Substitutions in a minibinder against an Lcl C-terminal domain-containing protein

An arginine on a helix stood out at this binding site, a positive charge beside a surface of mostly hydrophobic and neutral polar residues. It belonged to the target, an Lcl C-terminal domain-containing protein from Gammaproteobacteria.

Target sequence: MKRMTLTLTLLLTCYAPLSAAQSCKPDQILPTQPEGQFLDNGDGTVTDIVNGLMWTKCSLGQTYVDGECQGTPTNYTTWQSALVAASRNQTYAQKGQWRLPNIKELGSLVERSCVAPAINLGTFPSTPSAAYWSNTFDADQVNQAAGIKGRIVDFTDGTEFLTDVSLHRLVRMVRDLTAQ

The starting design was a minibinder of 75 residues: VEIKAKKDDDGNYKIKVIDDDGDDEVTSKLEKSKNFIVVTMKDGKQYVFFLDDDGELYVAYEDDDGQVKLEEIKV

Modelled complex:
């Protein structure tokens, strides 16, 4: 008599909760971005037809591969280093005129119906719950030890801060849609 | 705004900022030992001069349309 012993492999269930996933509640909080605002161009860029902008789909330091953003975003410790890094990228998706967003442009990416991160991950995949540099700065409040203060958006919850140049921050590049 | 810069033999930069009307002119020095300088014109407009890791001189400022511009200054 041949009996097959079913070995229950419960070892596959050893997954502990790793980290909080994005939480979106569009039925409780009206999404802040209109349907159809973002067009995925299929080349690693995203067109924002409402604001007349073109964004990189990936954070600076990631690689666009077949609709995905692979690798770790680059941290920029100073506001000026972020500015220079964006300005030097003149070939991404065979386009030039890439720059840091201003604080209003960067804030327009915040999806208020979501947290952790407060952004549409379908449009901007692999966006960490982290701060991103804008090119908006305040030189009047310079502390010699702290350097130039730049404005950031923290995509954990979409909060805007004015911060010094000693903090690590990420970059998403933008260009005017009409730039050639 | 017109920006003039010269590098001296010690690697420091003498920087001159002249407003569009020519009514204001500010001269400053960026020593290579410093991270940056801020030039403030009489109208309150500010220009941040710094060197990158390769020693290239840059200026960041807000233009008349409220846009922040970054320009490399060739010396």
């Amino acid at each position: 008599m041949k009996r097959m012993t079913l070995t229950l492999t419960l070892l596959l269930t050893c997954y502990a909760p790793l980290s909080a996933a994005q939480s979106c509640k569009p039925d409780q909080i009206l999404p802040t971005q209109p349907e159809g605002q973002f067009l995925d161009n299929g080349d690693g860029t995203v067109t924002d037809i409402v604001n007349g902008l073109m964004w990189t789909k990936c954070s600076l330091g990631q690689t666009y591969v077949d609709g995905e953003c692979q690798g770790t975003p680059t941290n920029y410790t100073t506001w000026q280093s972020a500015l220079v890094a964006a300005s030097r990228n003149q070939t991404y998706a065979q386009k030039g005129q890439w720059r840091l967003p201003n604080i209003k442009e960067l804030g327009s990416l915040v999806e208020r119906s979501c947290v952790a991160p407060a952004i549409n991950l379908g449009t901007f995949p692999s966006t960490p719950s982290a701060a991103y540099w804008s090119n908006t700065f305040d030189a009047d409040q310079v502390n010699q030890a702290a350097g130039i203060k730049g404005r950031i958006v923290d995509f954990t919850d979409g909060t805007e801060f004015l911060t010094d140049v000693s903090l690590h921050r990420l970059v998403r590049m933008v260009r005017d849609l009409t730039a050639q | 705004v017109e920006i003039k810069a010269k590098k001296d033999d010690d690697g420091n930069y003498k920087i001159k900022v002249i407003d569009d009307d020519g009514d204001d002119e500010v001269t400053s020095k960026l020593e290579k030992s410093k991270n940056f300088i801020v030039v403030t014109m009489k109208d309150g407009k500010q220009y941040v001069f710094f060197l990158d890791d390769d020693g290239e001189l840059y200026v960041a400022y807000e233009d008349d349309d409220g846009q922040v511009k970054l320009e490399e200054i060739k010396v």

All structures and effects on binding described here were computed predictions, presumably reasonable guesses but not measurements.

At the start, binder residues F50, Y58, A60 and L70 lay against the target's helical stretch from W79 to V84, while binder D52 and D54 formed salt bridges with the arginine, R88. Binder F36, V38, Q46, V48 and V68 met the target's loops around N135, F137, A139 and I148. Each mutant was made from the best design so far.

The first mutant carried Q46L, and its predicted binding was, in a word, worse, by a wide margin. The glutamine, on a binder strand, had rested against target A139. Leucine replaced its amide with a branched hydrocarbon, but no reliable pose emerged to show why that hurt.

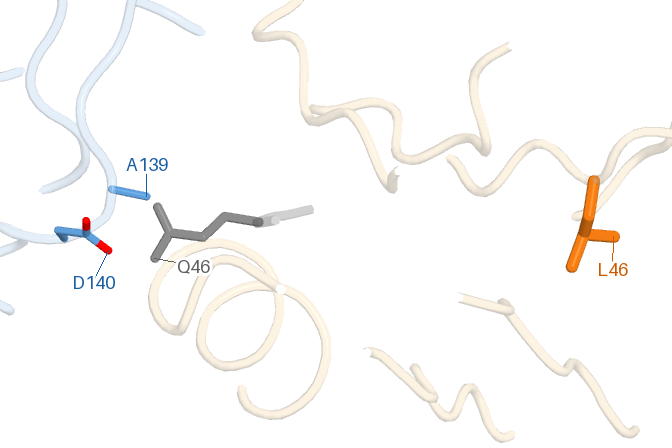
Q46L laid onto the earlier design's pose, with the old side chain in gray, the new one in orange and target A139 and D140 in blue. These views use one predicted model apiece and draw its polar contacts as dashes; a bond that most other predictions lack is treated as absent in the text.

The F50T mutant fell far short of the best design so far in predicted binding. The phenylalanine had reached from its strand to target Q80 and V84. The mutant could not be placed with confidence, perhaps because threonine was too small to cover that part of the helix.

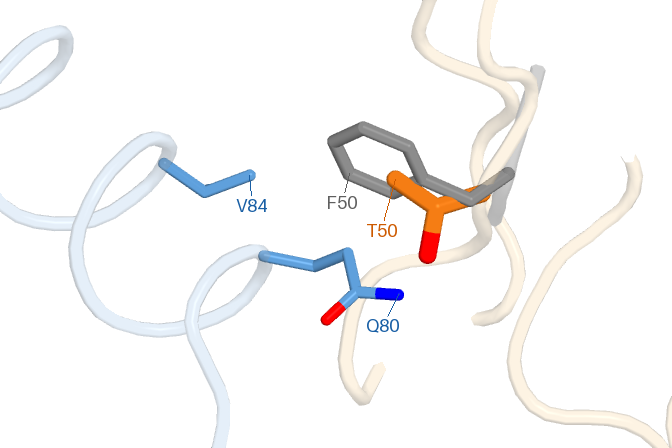
F50T beside target Q80 and V84.

Next to the best design so far, the mutant with F36S and L70W was predicted to bind far worse. Binder F36, in a loop, had touched target G147 and I148, and binder L70, on a strand, had touched target L83 and V84. The new pose was uncertain, and either the lost ring or the added bulk could have been responsible.

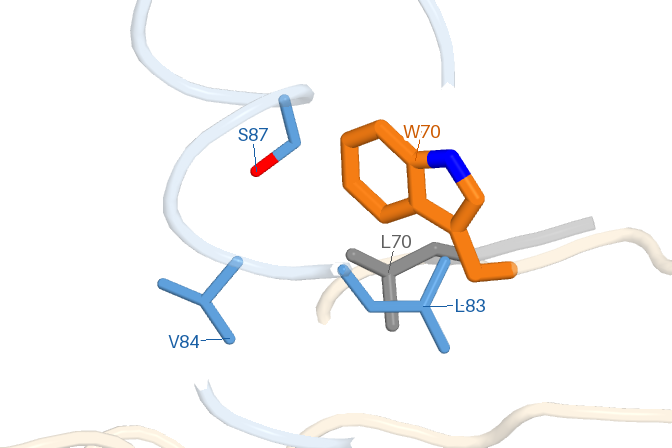
L70W beside target L83, V84 and S87.

For L70K, the short verdict on predicted binding was much worse. A charged lysine probably suited the hydrophobic target residues L83 and V84 less well than leucine had, although there was no dependable pose to confirm it.

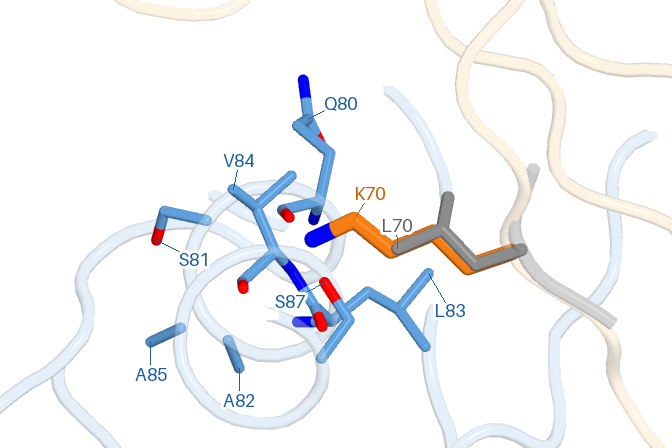
L70K laid onto the earlier design's pose, near target L83, V84 and S87.

The V68S mutant outperformed the best design so far in predicted binding. At this strand position, valine had leaned on target N135 and F137. Serine gave up F137 but stayed against N135 and formed a hydrogen bond to it, a pairing of small polar groups that may explain the gain. Elsewhere, target V84 gained contact with binder D52 and lost it with binder L70. V68S was carried forward.

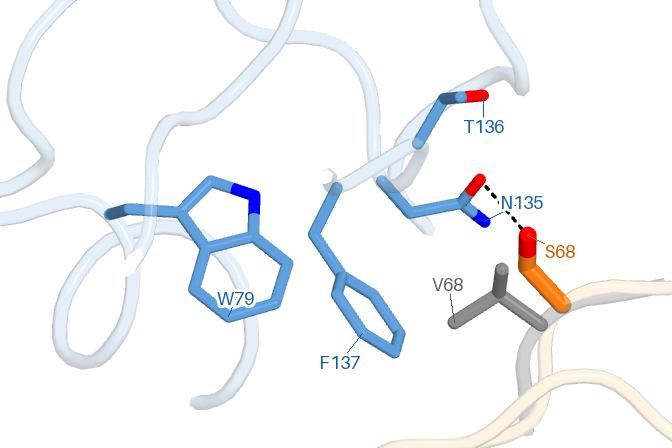
V68S beside target W79, N135 and F137.

Compared with that new best, V38R was expected to bind far worse. The valine had sat on a strand against target A139. A long, charged arginine may not have fitted there, but the complex was too uncertain to tell.

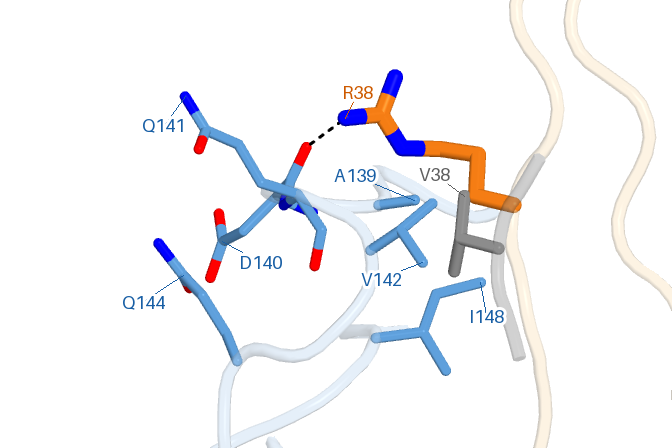
V38R near target A139, D140 and I148.

The next mutant combined Q46N and Y58W, and in a word its predicted binding was better. Binder Q46 had by then been touching target F137, and the shorter asparagine touched both F137 and A139. On the next strand, tyrosine had contacted target V84 and hydrogen bonded to R88, whereas tryptophan spread across V84, S87 and R88. Binder E72 also gained a salt bridge to the arginine. The broader ring plausibly helped, though neither substitution was tested alone. Both were kept.

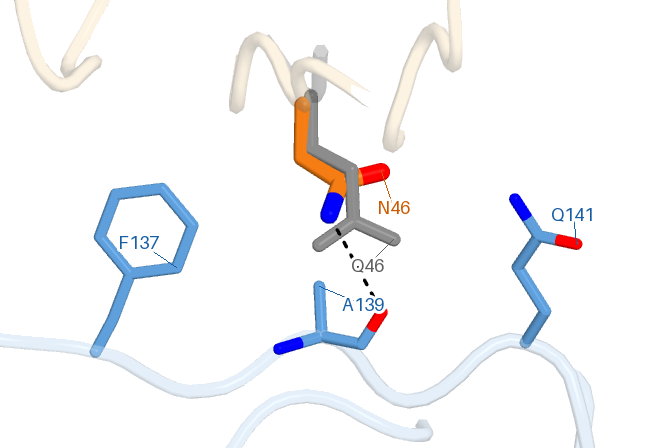
Q46N beside target F137, A139 and Q141.

With F36Y and S68V, modelled binding greatly underperformed the best design so far. Binder F36 had been lying against target A146, I148 and V165, and binder S68 had held its hydrogen bond to target N135. The pose shifted, and neither new side chain found a lasting partner. Binder N46 also lost target A139, and binder F50 lost a contact it had acquired with target L83.

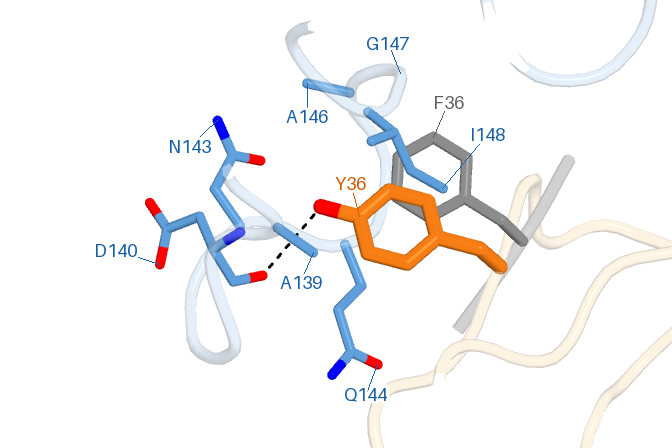
F36Y near target A146, G147 and I148.

Set against the best design so far, the mutant with F36V, V38Q and S68P was predicted to bind much worse. It removed the ring beside target I148, put a polar group where valine had only grazed target A139 and I148, and took away the hydroxyl near target N135. Proline also tends to disrupt strands. Without a trustworthy pose, these possible causes could not be separated.

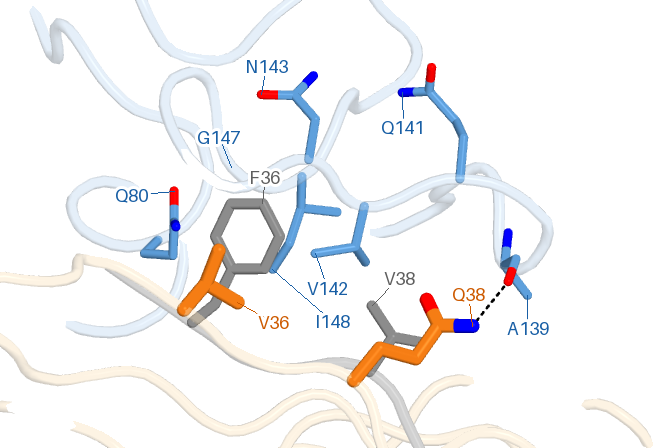
F36V and V38Q near target A139, G147 and I148.

Pairing F36Y with N46I gave predicted binding best summed up as far worse. The substitutions added a hydroxyl to the ring beside target I148 and V165, and replaced the amide beside target F137 and A139 with a branched hydrocarbon. No convincing pose was found. The result echoed Q46L, but the tyrosine could also have contributed.

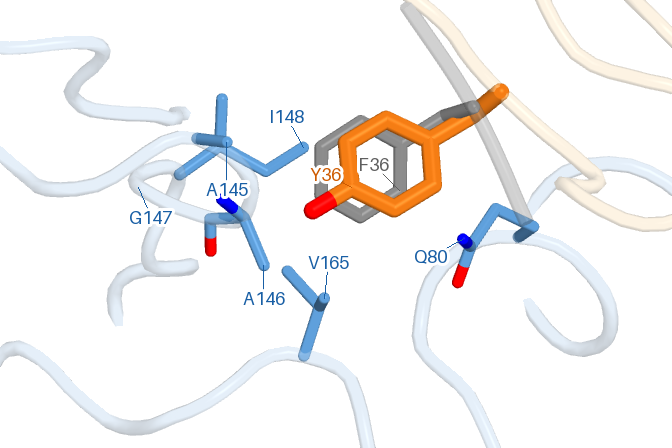
F36Y laid onto the earlier design's pose, near target A146, I148 and V165.

The mutant with T40S, V48A and E56W, all on strands, trailed far behind the best design so far in computed binding. Binder position 40 traded contact with target Q141 for a hydrogen bond to Q144, and position 56 only brushed target R88 before and after. Alanine at 48 kept target F137 but no longer reached I148, possibly leaving a gap even though binder V38 now pressed on that isoleucine. Binder D54 also lost its salt bridge, and binder S68 its packing against target N135, so no single cause was established.

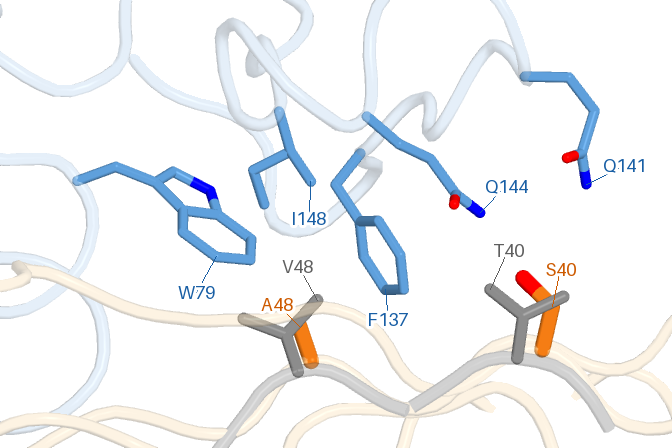
V48A and T40S beside target F137, Q141, Q144 and I148.

Next to the best design so far, F36N with F50L was expected to bind far worse. Both substitutions removed aromatic rings, one from target A146, I148 and V165 and the other from target Q80, L83 and V84. The binder's placement became unreliable, possibly because too little hydrophobic surface remained.

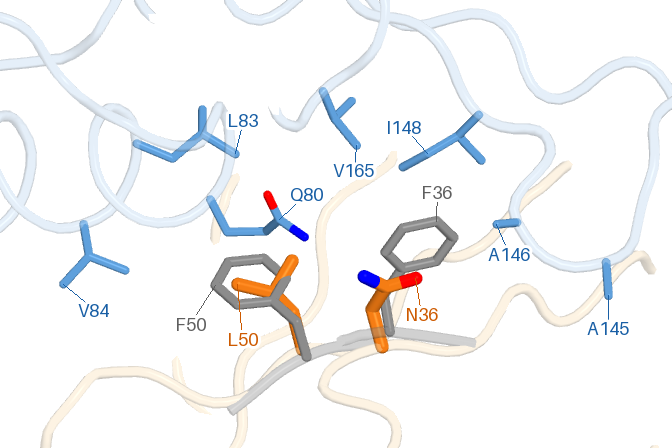
F50L and F36N laid onto the earlier design's pose, near target Q80, V84, I148 and V165.

For M41I, W58Y and E72K together, the word for predicted binding was worse. Binder position 41, on a strand, made no consistent target contact in either form. Tyrosine at 58 kept target V84 but lost S87 and R88, and lysine at 72 gave up the salt bridge to R88. A looser hold around the arginine was a likely explanation.

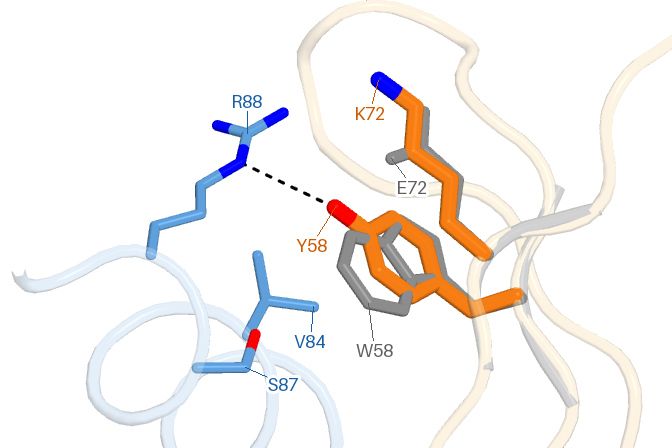
W58Y and E72K beside target V84, S87 and R88.

F50L alone greatly underperformed the best design so far in predicted binding. Where phenylalanine had covered target Q80, L83 and V84, leucine yielded no credible pose. Together with F50T, this suggested that the position needed the size or flat shape of the ring as well as hydrophobicity.

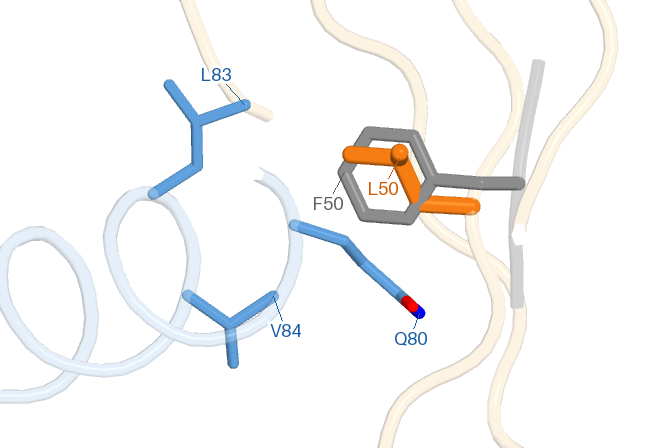
F50L beside target Q80, L83 and V84.

Relative to the best design so far, F36Y alone was predicted to bind far worse. The binder shifted, and the ring left target A146, I148 and V165 for L83, R99 and N135, with a hydrogen bond to the backbone of target L100. Binder F50 lost target L83. The new hydrogen bond apparently did not make up for the displaced interface.

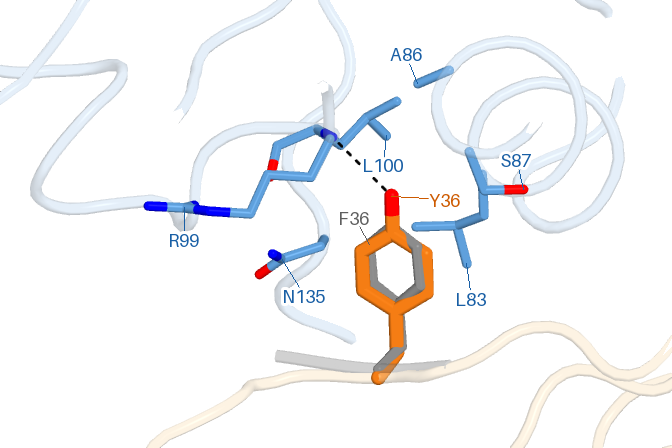
F36Y with the old binder laid onto the new pose, near target L83, R99, L100 and N135.

Another mutant combined F36Y, D54S and S68V, and its predicted binding was, in a word, better. The tyrosine lost target A146 but stayed against I148 and V165 and hydrogen bonded to the I148 backbone. Serine at loop position 54 dropped the salt bridge to target R88, valine at 68 exchanged its predecessor's hydrogen bond for packing on target N135 and F137, and binder F50 lost target L83.

Only D54S separated this mutant from the much poorer pair of F36Y and S68V, so it made the difference in that setting. The contacts did not explain why, though releasing the loop may have let the tyrosine settle. All three substitutions were carried forward.

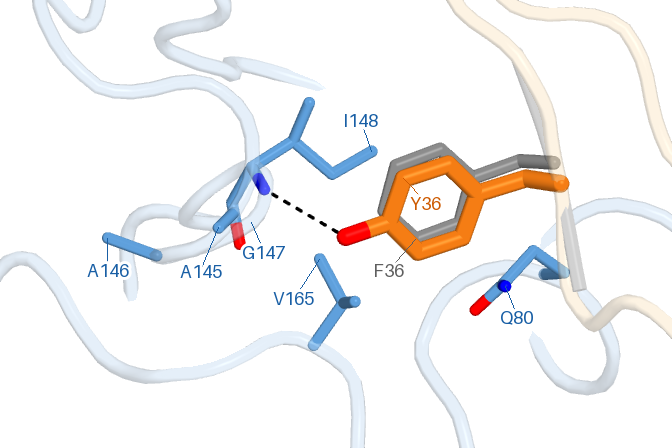
F36Y beside target G147, I148 and V165.

The E72S mutant roughly paralleled the best design so far in predicted binding. This strand position lost its salt bridge to target R88, but binder E56 formed one instead, which may have compensated. The substitution was not kept.

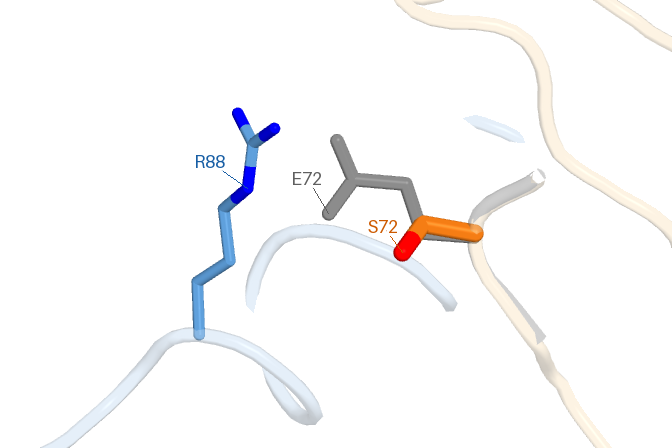
E72S beside target R88.

The best design overall carried F36Y, Q46N, D54S and Y58W, with position 68 back at its original valine. It had a confidently modelled interface and was predicted to bind far better than the start.

Final sequence: VEIKAKKDDDGNYKIKVIDDDGDDEVTSKLEKSKNYIVVTMKDGKNYVFFLDDSGELWVAYEDDDGQVKLEEIKV

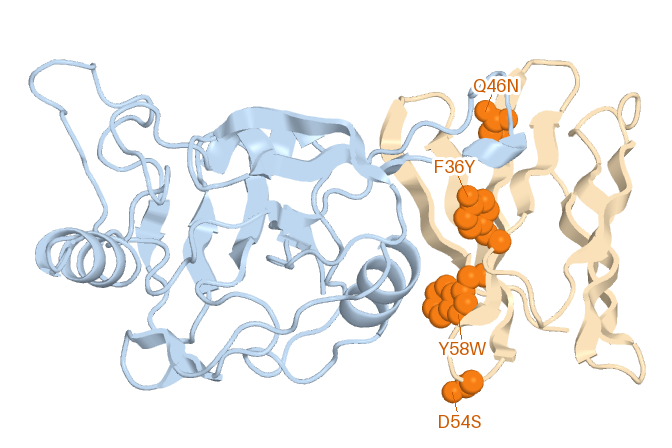
The whole final complex, with the target in pale blue, the binder in pale orange and the side chains that differ from the start as orange spheres.

Along the target's helix, the predictions favored phenylalanine at binder position 50 over target Q80 and V84, leucine at 70 against target L83, and tryptophan at 58 across target V84 and R88, though the tryptophan was never tested alone. Acidic binder residues stayed near R88, with D52 retained and E72 apparently replaceable by a nearby glutamate.

At the target's loops, they favored valines at binder positions 38 and 48, an amide at 46, and a small residue at 68, serine or valine depending on the other substitutions. Position 36 did best with an aromatic ring against target I148, and tyrosine was favored there only alongside D54S and S68V. The predictions argued against shrinking binder F50, putting long positive side chains at 38 or 70, placing a branched hydrocarbon at 46 and, less certainly, removing the ring at 36 or trimming the valine at 48.